Designing a minibinder against a Campylobacter tetratricopeptide repeat protein

Target, a Campylobacter tetratricopeptide repeat protein or one domain of it: MKKNLGIALFASFLFGYDASDLPWAKKACKQGDSDGCHVLGFLYQEGLGVEQNYQKAVEYYKKACNKNNARACAGLGFAYNAGSGVRQNYFEAFKYFKKACDLKHALGCASVGRLYITGEGVRQDKYMAKEYFGKACDLGEQEWGCDKYRALNR

Starting binder: SEEELRREIRRAVFAEARRIAARDPGRRFDPSDLAALAELLLPDLRGPDPSPTPRALREAVRRILERRR

Folding the sequences together gives this model.
């Protein structure tokens, strides 16, 4: 029903997802829609319309990321980085951030760059960090992309 | 605490995004990208330096969000 309603979709997308999206997200995810699974994971992560549950958020993000939803892959990266709903694991965080970056998620690319700076989950490497901050910059990320890239050009 | 700072940053990011979108209907923010941005901001603010005041945090967040496309 939402196809060919670009203006309506544009207007509803201005405010993002909230608790009222829960029935749609559940149905869409059950039907294999990765956007539905991603939104459902986000609703559990933030406790919107459901009791907050990081473990369920990770479950739904995995389903969405397996279908190449970039935002869900980034969400998994952050979950493993912080240990939210899973045991903290920088190697898994790197894997999911890199997948998000390959799927053109700017903050995913920035996050890979950050891990190369800190040596968490990968061997520290300023050269690789600069490369990934550059990718984030090319995708429009200023604070953790272009600014970080320029800082490493000294 | 780190969890308290994380929640404070998240709250500031979402609040400022809504203020910007209310004033400029052409500006859109995906909530999951806002959550990701808040997570990236946390390490920058967690260090040995004192946490910013709520006003300073809002101003920093506004500058960051206004630079995004």
């Amino acid at each position: 029903m939402k196809k060919n309603l670009g203006i309506a979709l544009f207007a509803s997308f201005l405010f993002g997802y909230d608790a009222s999206d829960l029935p749609w997200a559940k149905k869409a995810c059950k039907q294999g829609d990765s956007d539905g699974c991603h939104v459902l994971g986000f609703l559990y992560q933030e406790g919107l319309g459901v009791e907050q549950n990081y473990q369920k958020a990770v479950e739904y993000y995995k389903k969405a990321c397996n279908k190449n939803n970039a935002r869900a892959c980034a969400g998994l990266g952050f979950a493993y980085n912080a240990g939210s709903g899973v045991r903290q694991n920088y190697f898994e965080a790197f894997k999911y951030f890199k997948k998000a970056c390959d799927l053109k998620h700017a903050l995913g690319c920035a996050s890979v760059g950050r891990l190369y700076i800190t040596g968490e989950g990968v061997r520290q490497d300023k050269y690789m960090a600069k490369e990934y901050f550059g990718k984030a910059c090319d995708l429009g990320e200023q604070e953790w992309g272009c600014d970080k890239y320029r800082a490493l050009n000294r | 605490s780190e969890e308290e700072l994380r929640r404070e940053i998240r709250r500031a990011v979402f609040a400022e995004a809504r203020r910007i979108a209310a004033r400029d209907p052409g500006r859109r923010f995906d909530p999951s990208d806002l959550a990701a941005l808040a997570e990236l901001l946390l390490p920058d603010l967690r260090g040995p330096d004192p946490s910013p005041t709520p006003r300073a945090l809002r101003e920093a967040v506004r500058r960051i969000l206004e630079r995004r496309r």

Every structure and binding outcome here comes from computation rather than experiment.

1. The starting binder is our first template, the best design so far, against which a candidate is judged. Its loop residue D30 hydrogen-bonds to target Y17 and forms a salt bridge with R71, while L40, in helix 2, rests against target F78, L107 and W144. How does D30E/L40Y change affinity for the target? Prediction: It probably lowers it. E30 keeps the hydrogen bond but loses the salt bridge. Y40 reaches further, to target A110, S111 and R114, while binder A36 loses touch with L107. The larger ring may crowd this patch, but either mutation could be responsible.

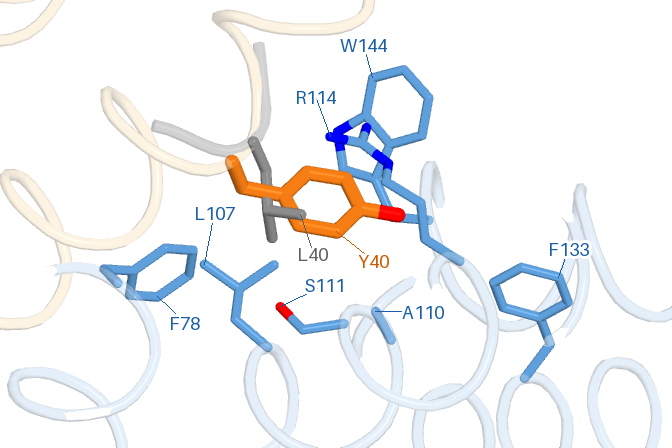
L40Y near target F78, L107, R114 and W144, with the old side chain gray, the new one orange and target residues blue. Dashes in these pictures mark polar contacts in a single prediction; only those that persist from model to model count as bonds in the text.

2. Binder D33, early in helix 2, forms a salt bridge with target R71 and a hydrogen bond with H105. Is D33P an upgrade? Prediction: No, a large downgrade. The candidate cannot be placed reliably on the target. Proline can make neither side-chain interaction, and its ring may also strain the backbone.

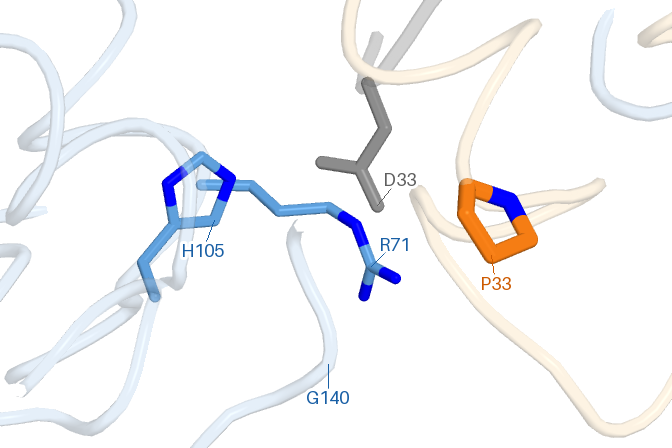
D33P laid onto the template's pose, near target R71 and H105.

3. In helix 3, binder I64 lies against target E143 and W144. How does I64Q alter the interaction between binder and target? Prediction: The interaction is greatly diminished. Q64 hydrogen-bonds to both residues, and some contacts appear elsewhere, but binder D33 loses its salt bridge to R71 and binder L40 leaves F78 and L107. A polar replacement seems to unsettle the central interface, at a cost its hydrogen bonds cannot repay.

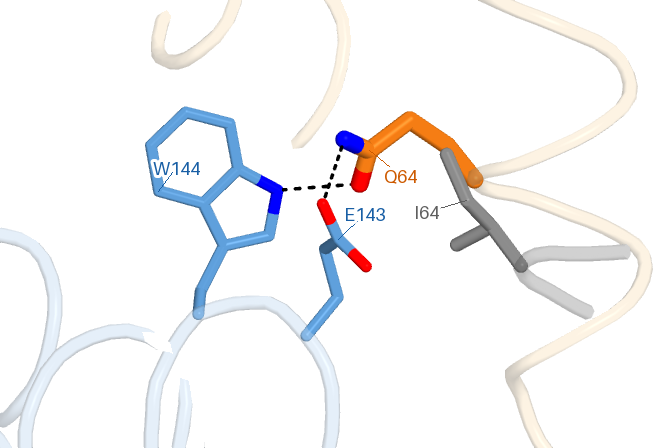
I64Q beside target E143 and W144.

4. Binder R10, in helix 1, forms a salt bridge with target E46. Is R10N a gain-of-affinity mutation? Prediction: No, it sharply reduces affinity. No dependable bound arrangement emerges. Asparagine is neutral and much shorter than arginine, so it probably cannot hold helix 1 to that glutamate.

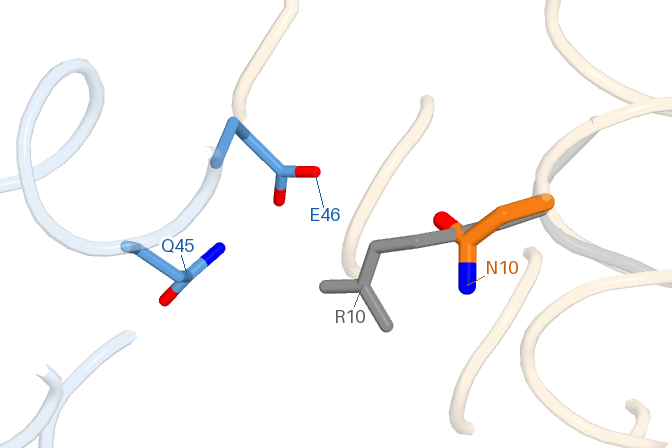
R10N laid onto the template's pose, near target Q45 and E46.

5. Binder L37, in helix 2, touches target W144. Can you tell how binding shifts, if at all, with L37M? Prediction: It shifts upward. M37 touches the same tryptophan, so the contacts alone do not explain the gain. Perhaps the flexible, unbranched methionine fits the ring more closely. This candidate becomes the template.

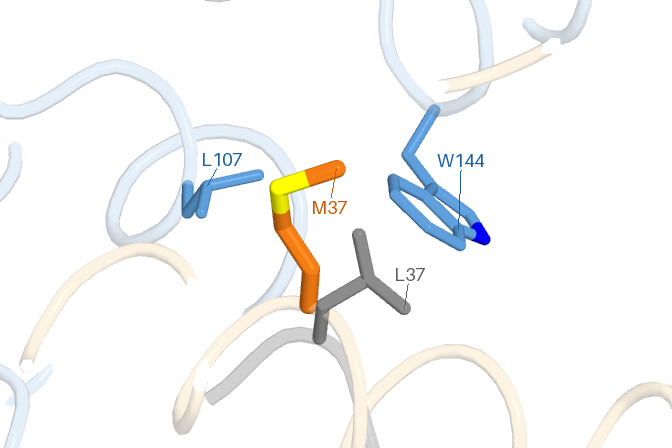
L37M beside target L107 and W144.

6. Binder D30 still has its hydrogen bond to target Y17 and its salt bridge to R71, and the small A36 in helix 2 touches only target F78. Would you expect D30N/A36Y to help the binder engage the target? Prediction: Yes, it should help. N30 gives up the salt bridge but hydrogen-bonds to both Y17 and R71. Y36 settles against target A74, G75, F78 and H105 and hydrogen-bonds to the backbone of R71 and G75. Tyrosine plausibly fills space that alanine left empty, though the credit cannot be divided between the mutations. Both join the template.

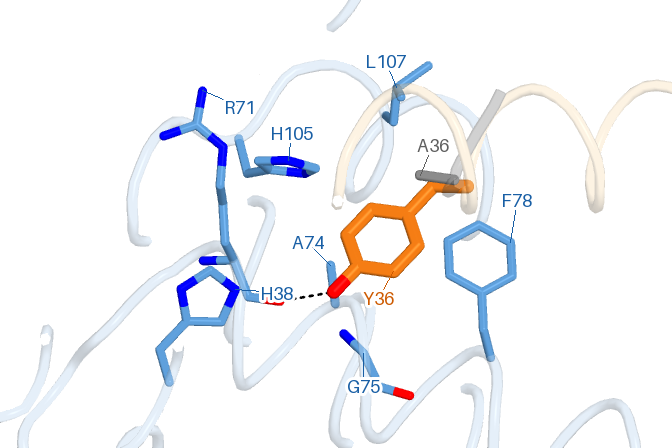
A36Y among target R71, A74, G75, F78 and H105.

7. Binder Y36 now combines ring packing with hydrogen bonds to the target backbone. How does Y36W change affinity? Prediction: It probably lowers it. W36 keeps target G75 and F78 and reaches Q45 and Y61, but loses A74, H105 and the backbone hydrogen bonds. The site seems to reward tyrosine's shape and hydroxyl more than aromatic bulk. Y36 stays.

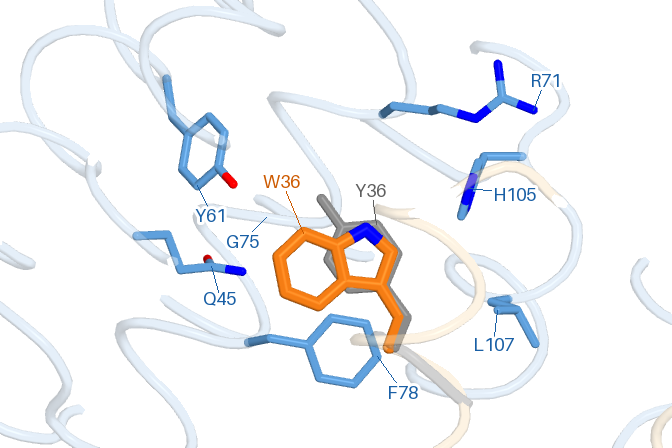
Y36W among target Q45, Y61, R71, G75, F78 and H105.

8. Binder L34, in helix 2, touches target F15. Binder R67, in helix 3, lies along target Q142 and forms salt bridges with E143 and D147, despite the nearby positive R150. Is L34S/R67Q an upgrade? Prediction: No, a steep downgrade. The model finds no convincing way to seat the binder. The candidate gives up both a hydrophobic side chain and a charge that complements an acidic patch, and either loss might be decisive.

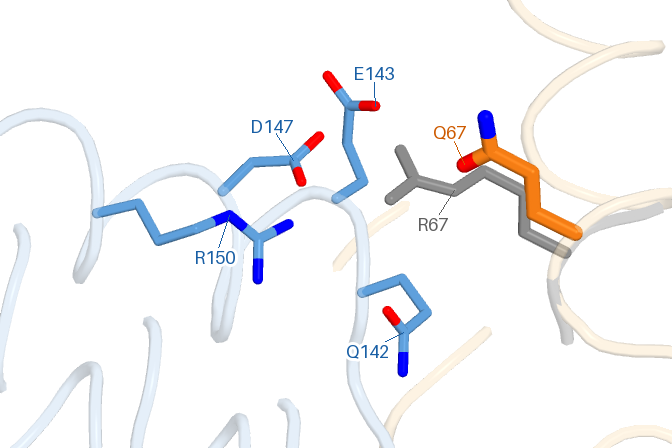
R67Q laid onto the template's pose, near target Q142, E143, D147 and R150.

9. Binder R46 sits in a loop and has no lasting contact with the target. How does R46K alter the interaction? Prediction: It leaves the interaction essentially unaltered. K46 also stays clear of the target, and exchanging positive side chains away from the interface presumably matters little. The template keeps R46.

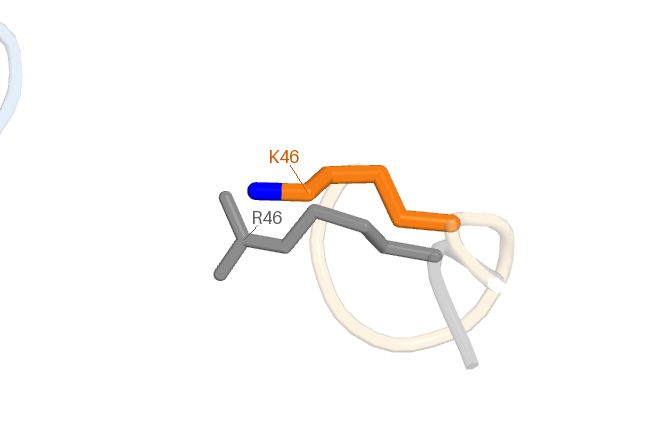
R46K, with no target residue close enough to be drawn.

10. Binder E39, in helix 2, leans on target F78. Is E39D a gain-of-affinity mutation? Prediction: No, it reduces affinity. D39 still touches F78, and binder R28 picks up target F13, so the contacts offer no clear explanation. Aspartate has less carbon chain to lay against a ring and is less favorable in a helix, either of which may contribute.

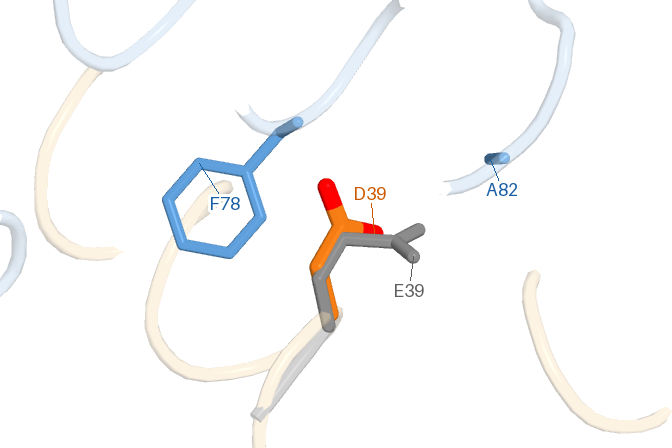
E39D beside target F78 and A82.

11. In the current template, binder D44 in helix 2 forms a salt bridge with target R114 and a hydrogen bond with W144. Which way does binding shift, if at all, with D44H? Prediction: It shifts downward. H44 only grazes target W144 and K148, with neither bond retained, and binder P43 loses contact with R114. A negative charge probably suits this spot near R114 and K148 better than a largely neutral ring.

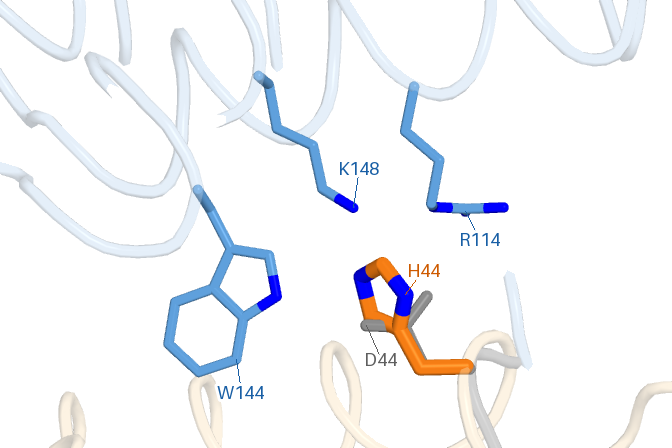
D44H near target R114, W144 and K148.

12. Binder R18, in helix 1, lies against target F10, L14 and F15. Would you expect R18I to help the binder engage the target? Prediction: No, it should hinder engagement. I18 keeps both phenylalanines but loses L14. Although these partners are hydrophobic, arginine's long chain may span them better than a short, branched one.

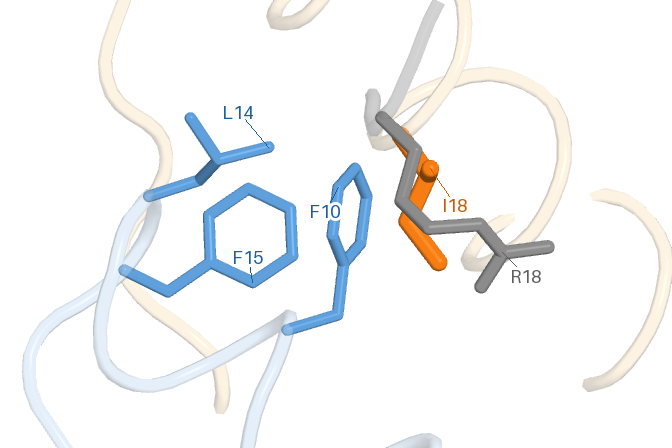
R18I beside target F10, L14 and F15.

13. Binder P43, in helix 2, rests on target R114. How does P43G change affinity? Prediction: It probably raises it. G43 hardly reaches R114, but neighboring binder D44 gains a salt bridge with target K148, while also coming near the like-charged E143. Binder R28 picks up target L14. Removing the rigid proline may let this stretch of helix settle more favorably. G43 enters the template.

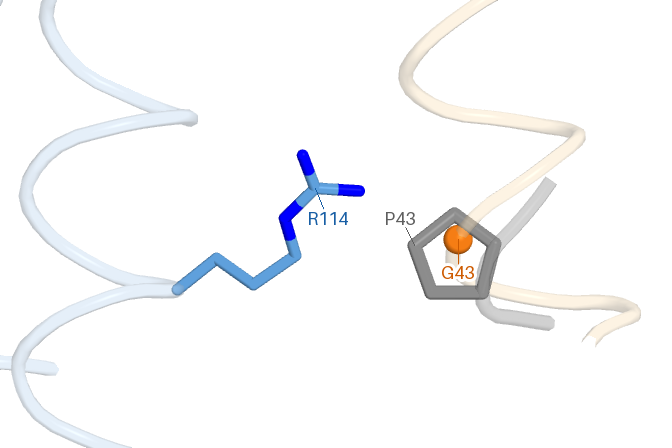
P43G beside target R114.

14. Binder R18 has no persistent target contact in this template. Binder L40 sits against target F78, L107 and W144, with a backbone hydrogen bond to R114. Is R18Y/L40Y an upgrade? Prediction: No, a severe downgrade. The bound position becomes too uncertain to describe. Both candidates carrying L40Y have now fared worse, which casts suspicion on it, but each also carries another mutation.

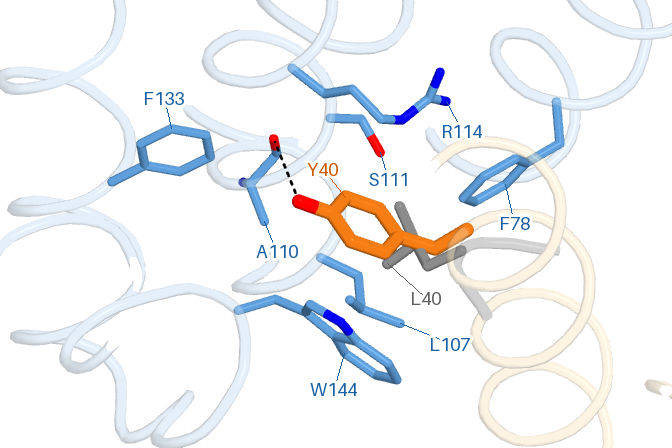
L40Y near target F78, L107, S111, R114 and W144.

15. Binder D33 retains its salt bridge to target R71 and hydrogen bond to H105, and also touches L107. How does D33S alter the interaction? Prediction: The interaction is strongly diminished. S33 merely brushes L107, and binder N30 loses its hydrogen bonds to Y17 and R71. Serine lacks proline's backbone constraints yet also does badly, suggesting that the aspartate's carboxylate organizes this polar cluster.

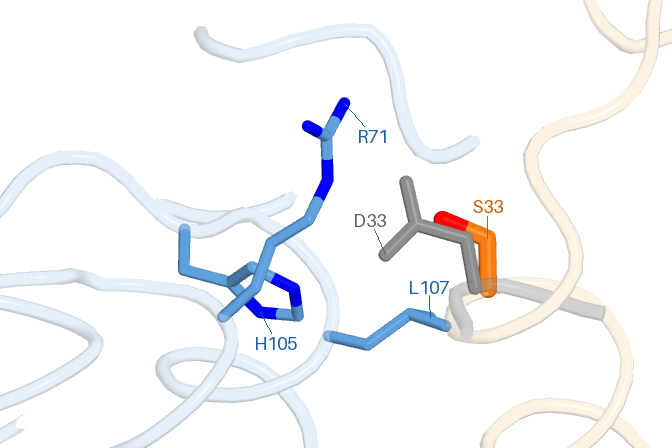
D33S near target R71, H105 and L107.

16. Binder R19 and A21 both lie in helix 1, and neither holds a steady contact with the target. Is R19A/A21H a gain-of-affinity change? Prediction: No, affinity is about the same. Neither new side chain engages the target, which probably explains the indifference, and binder R28 slips away from target L14 at no evident cost. The template stands.

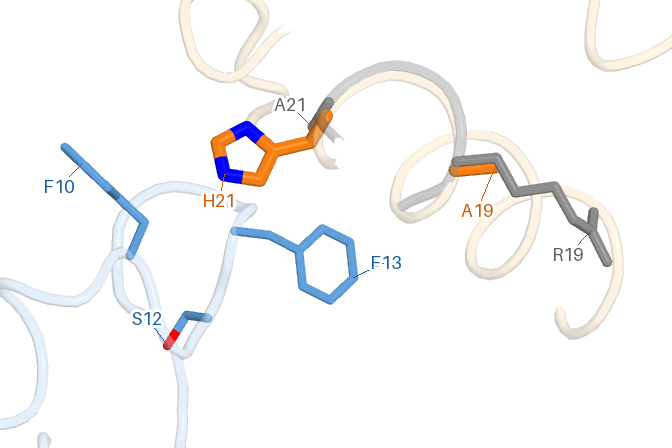
R19A/A21H near target F10, S12 and F13.

17. Binder A60, in helix 3, makes no regular contact with the target. Can you tell how binding shifts, if at all, with A60R? Prediction: It doesn't shift appreciably. R60 does form a salt bridge with target E143. That glutamate already pairs with binder R67, however, so another partner may add little. The template keeps A60.

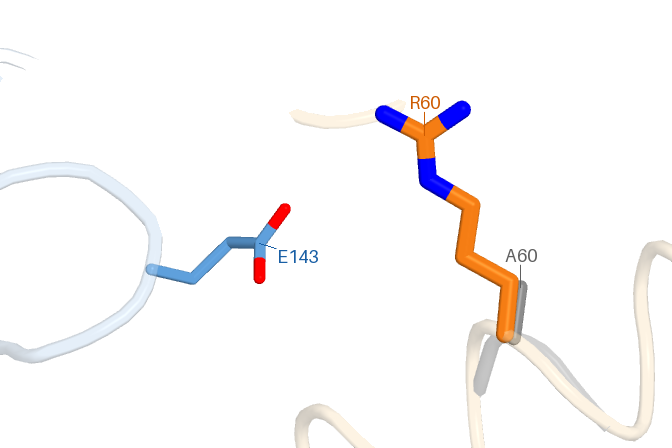
A60R beside target E143.

18. Binder L40 still sits against target F78, L107 and W144. Would you expect L40W to help the binder engage the target? Prediction: No, it should hinder engagement considerably. W40 reaches target A110 and keeps the backbone hydrogen bond to R114, but leaves F78. Binder D33 loses L107, and binder D44 loses its salt bridge to K148. This lone mutation suggests that a large ring disturbs the surrounding fit, consistent with both L40Y candidates.

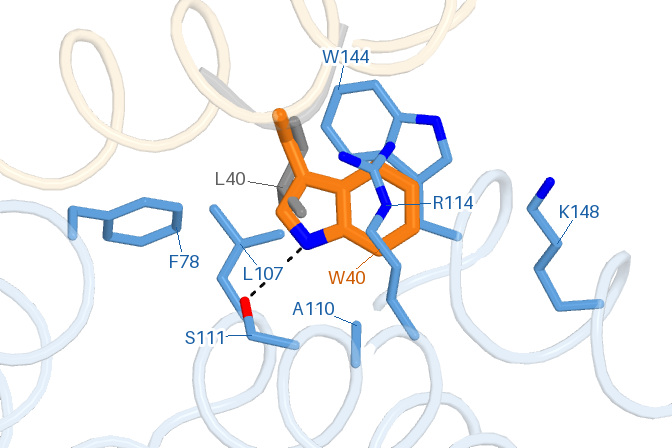
L40W among target F78, L107, A110, R114, W144 and K148.

19. Binder A21 in helix 1 and R46 in the loop both lack stable contacts with the target. How does A21H/R46K change affinity? Prediction: It probably leaves it unchanged. H21 now touches target F15, apparently too peripheral a contact to matter, and K46 stays out of reach. Neither mutation is kept.

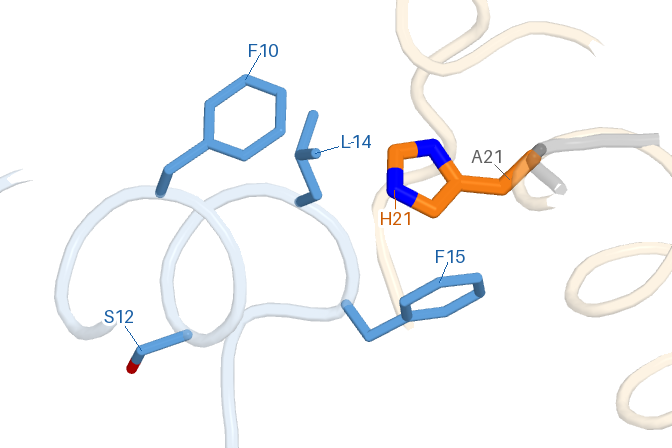
A21H near target F10, S12, L14 and F15.

The best design overall is the template from candidate 13, carrying D30N/A36Y/L37M/P43G. It is predicted to bind far better than the starting binder, with a confidently modelled interface.

Final binder: SEEELRREIRRAVFAEARRIAARDPGRRFNPSDLAYMAELLLGDLRGPDPSPTPRALREAVRRILERRR

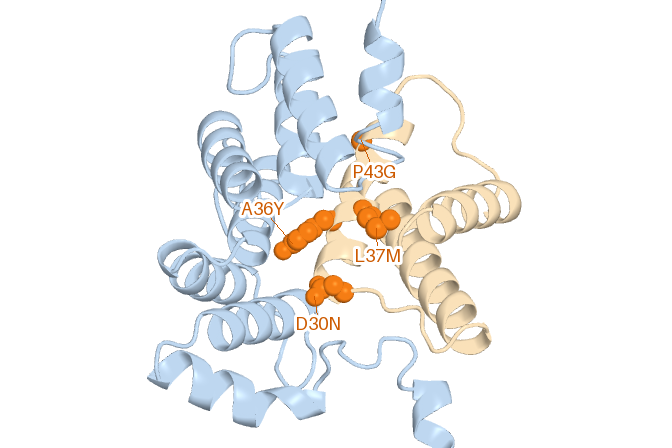
The final complex, with the target pale blue, the binder pale orange and the side chains that differ from the start as orange spheres.

So what does this target want from a binder? The predictions favor a closely fitted helix 2 across target F78, L107 and W144, with methionine at binder position 37, leucine at 40 and glutamate rather than aspartate at 39. Hydrophobic I64 supports this patch from helix 3. At 36 they favor tyrosine, which both packs and hydrogen-bonds to the target backbone, accompanied by N30 facing Y17 and R71. At 43 they prefer glycine to proline.

Around that center, the predictions favor matched charges: binder R10 for target E46, D33 for R71 and H105, and D44 near R114 and K148. Binder R67, facing E143 and D147, and L34 also look worth keeping, though they are only tested together.

The predictions argue against large aromatics at binder position 40, tryptophan at 36, glutamine at 64, isoleucine at 18 and removing the charge at 10, 33 or 44. The mutations tried at 19, 21, 46 and 60 make little computed difference, even when they add a contact.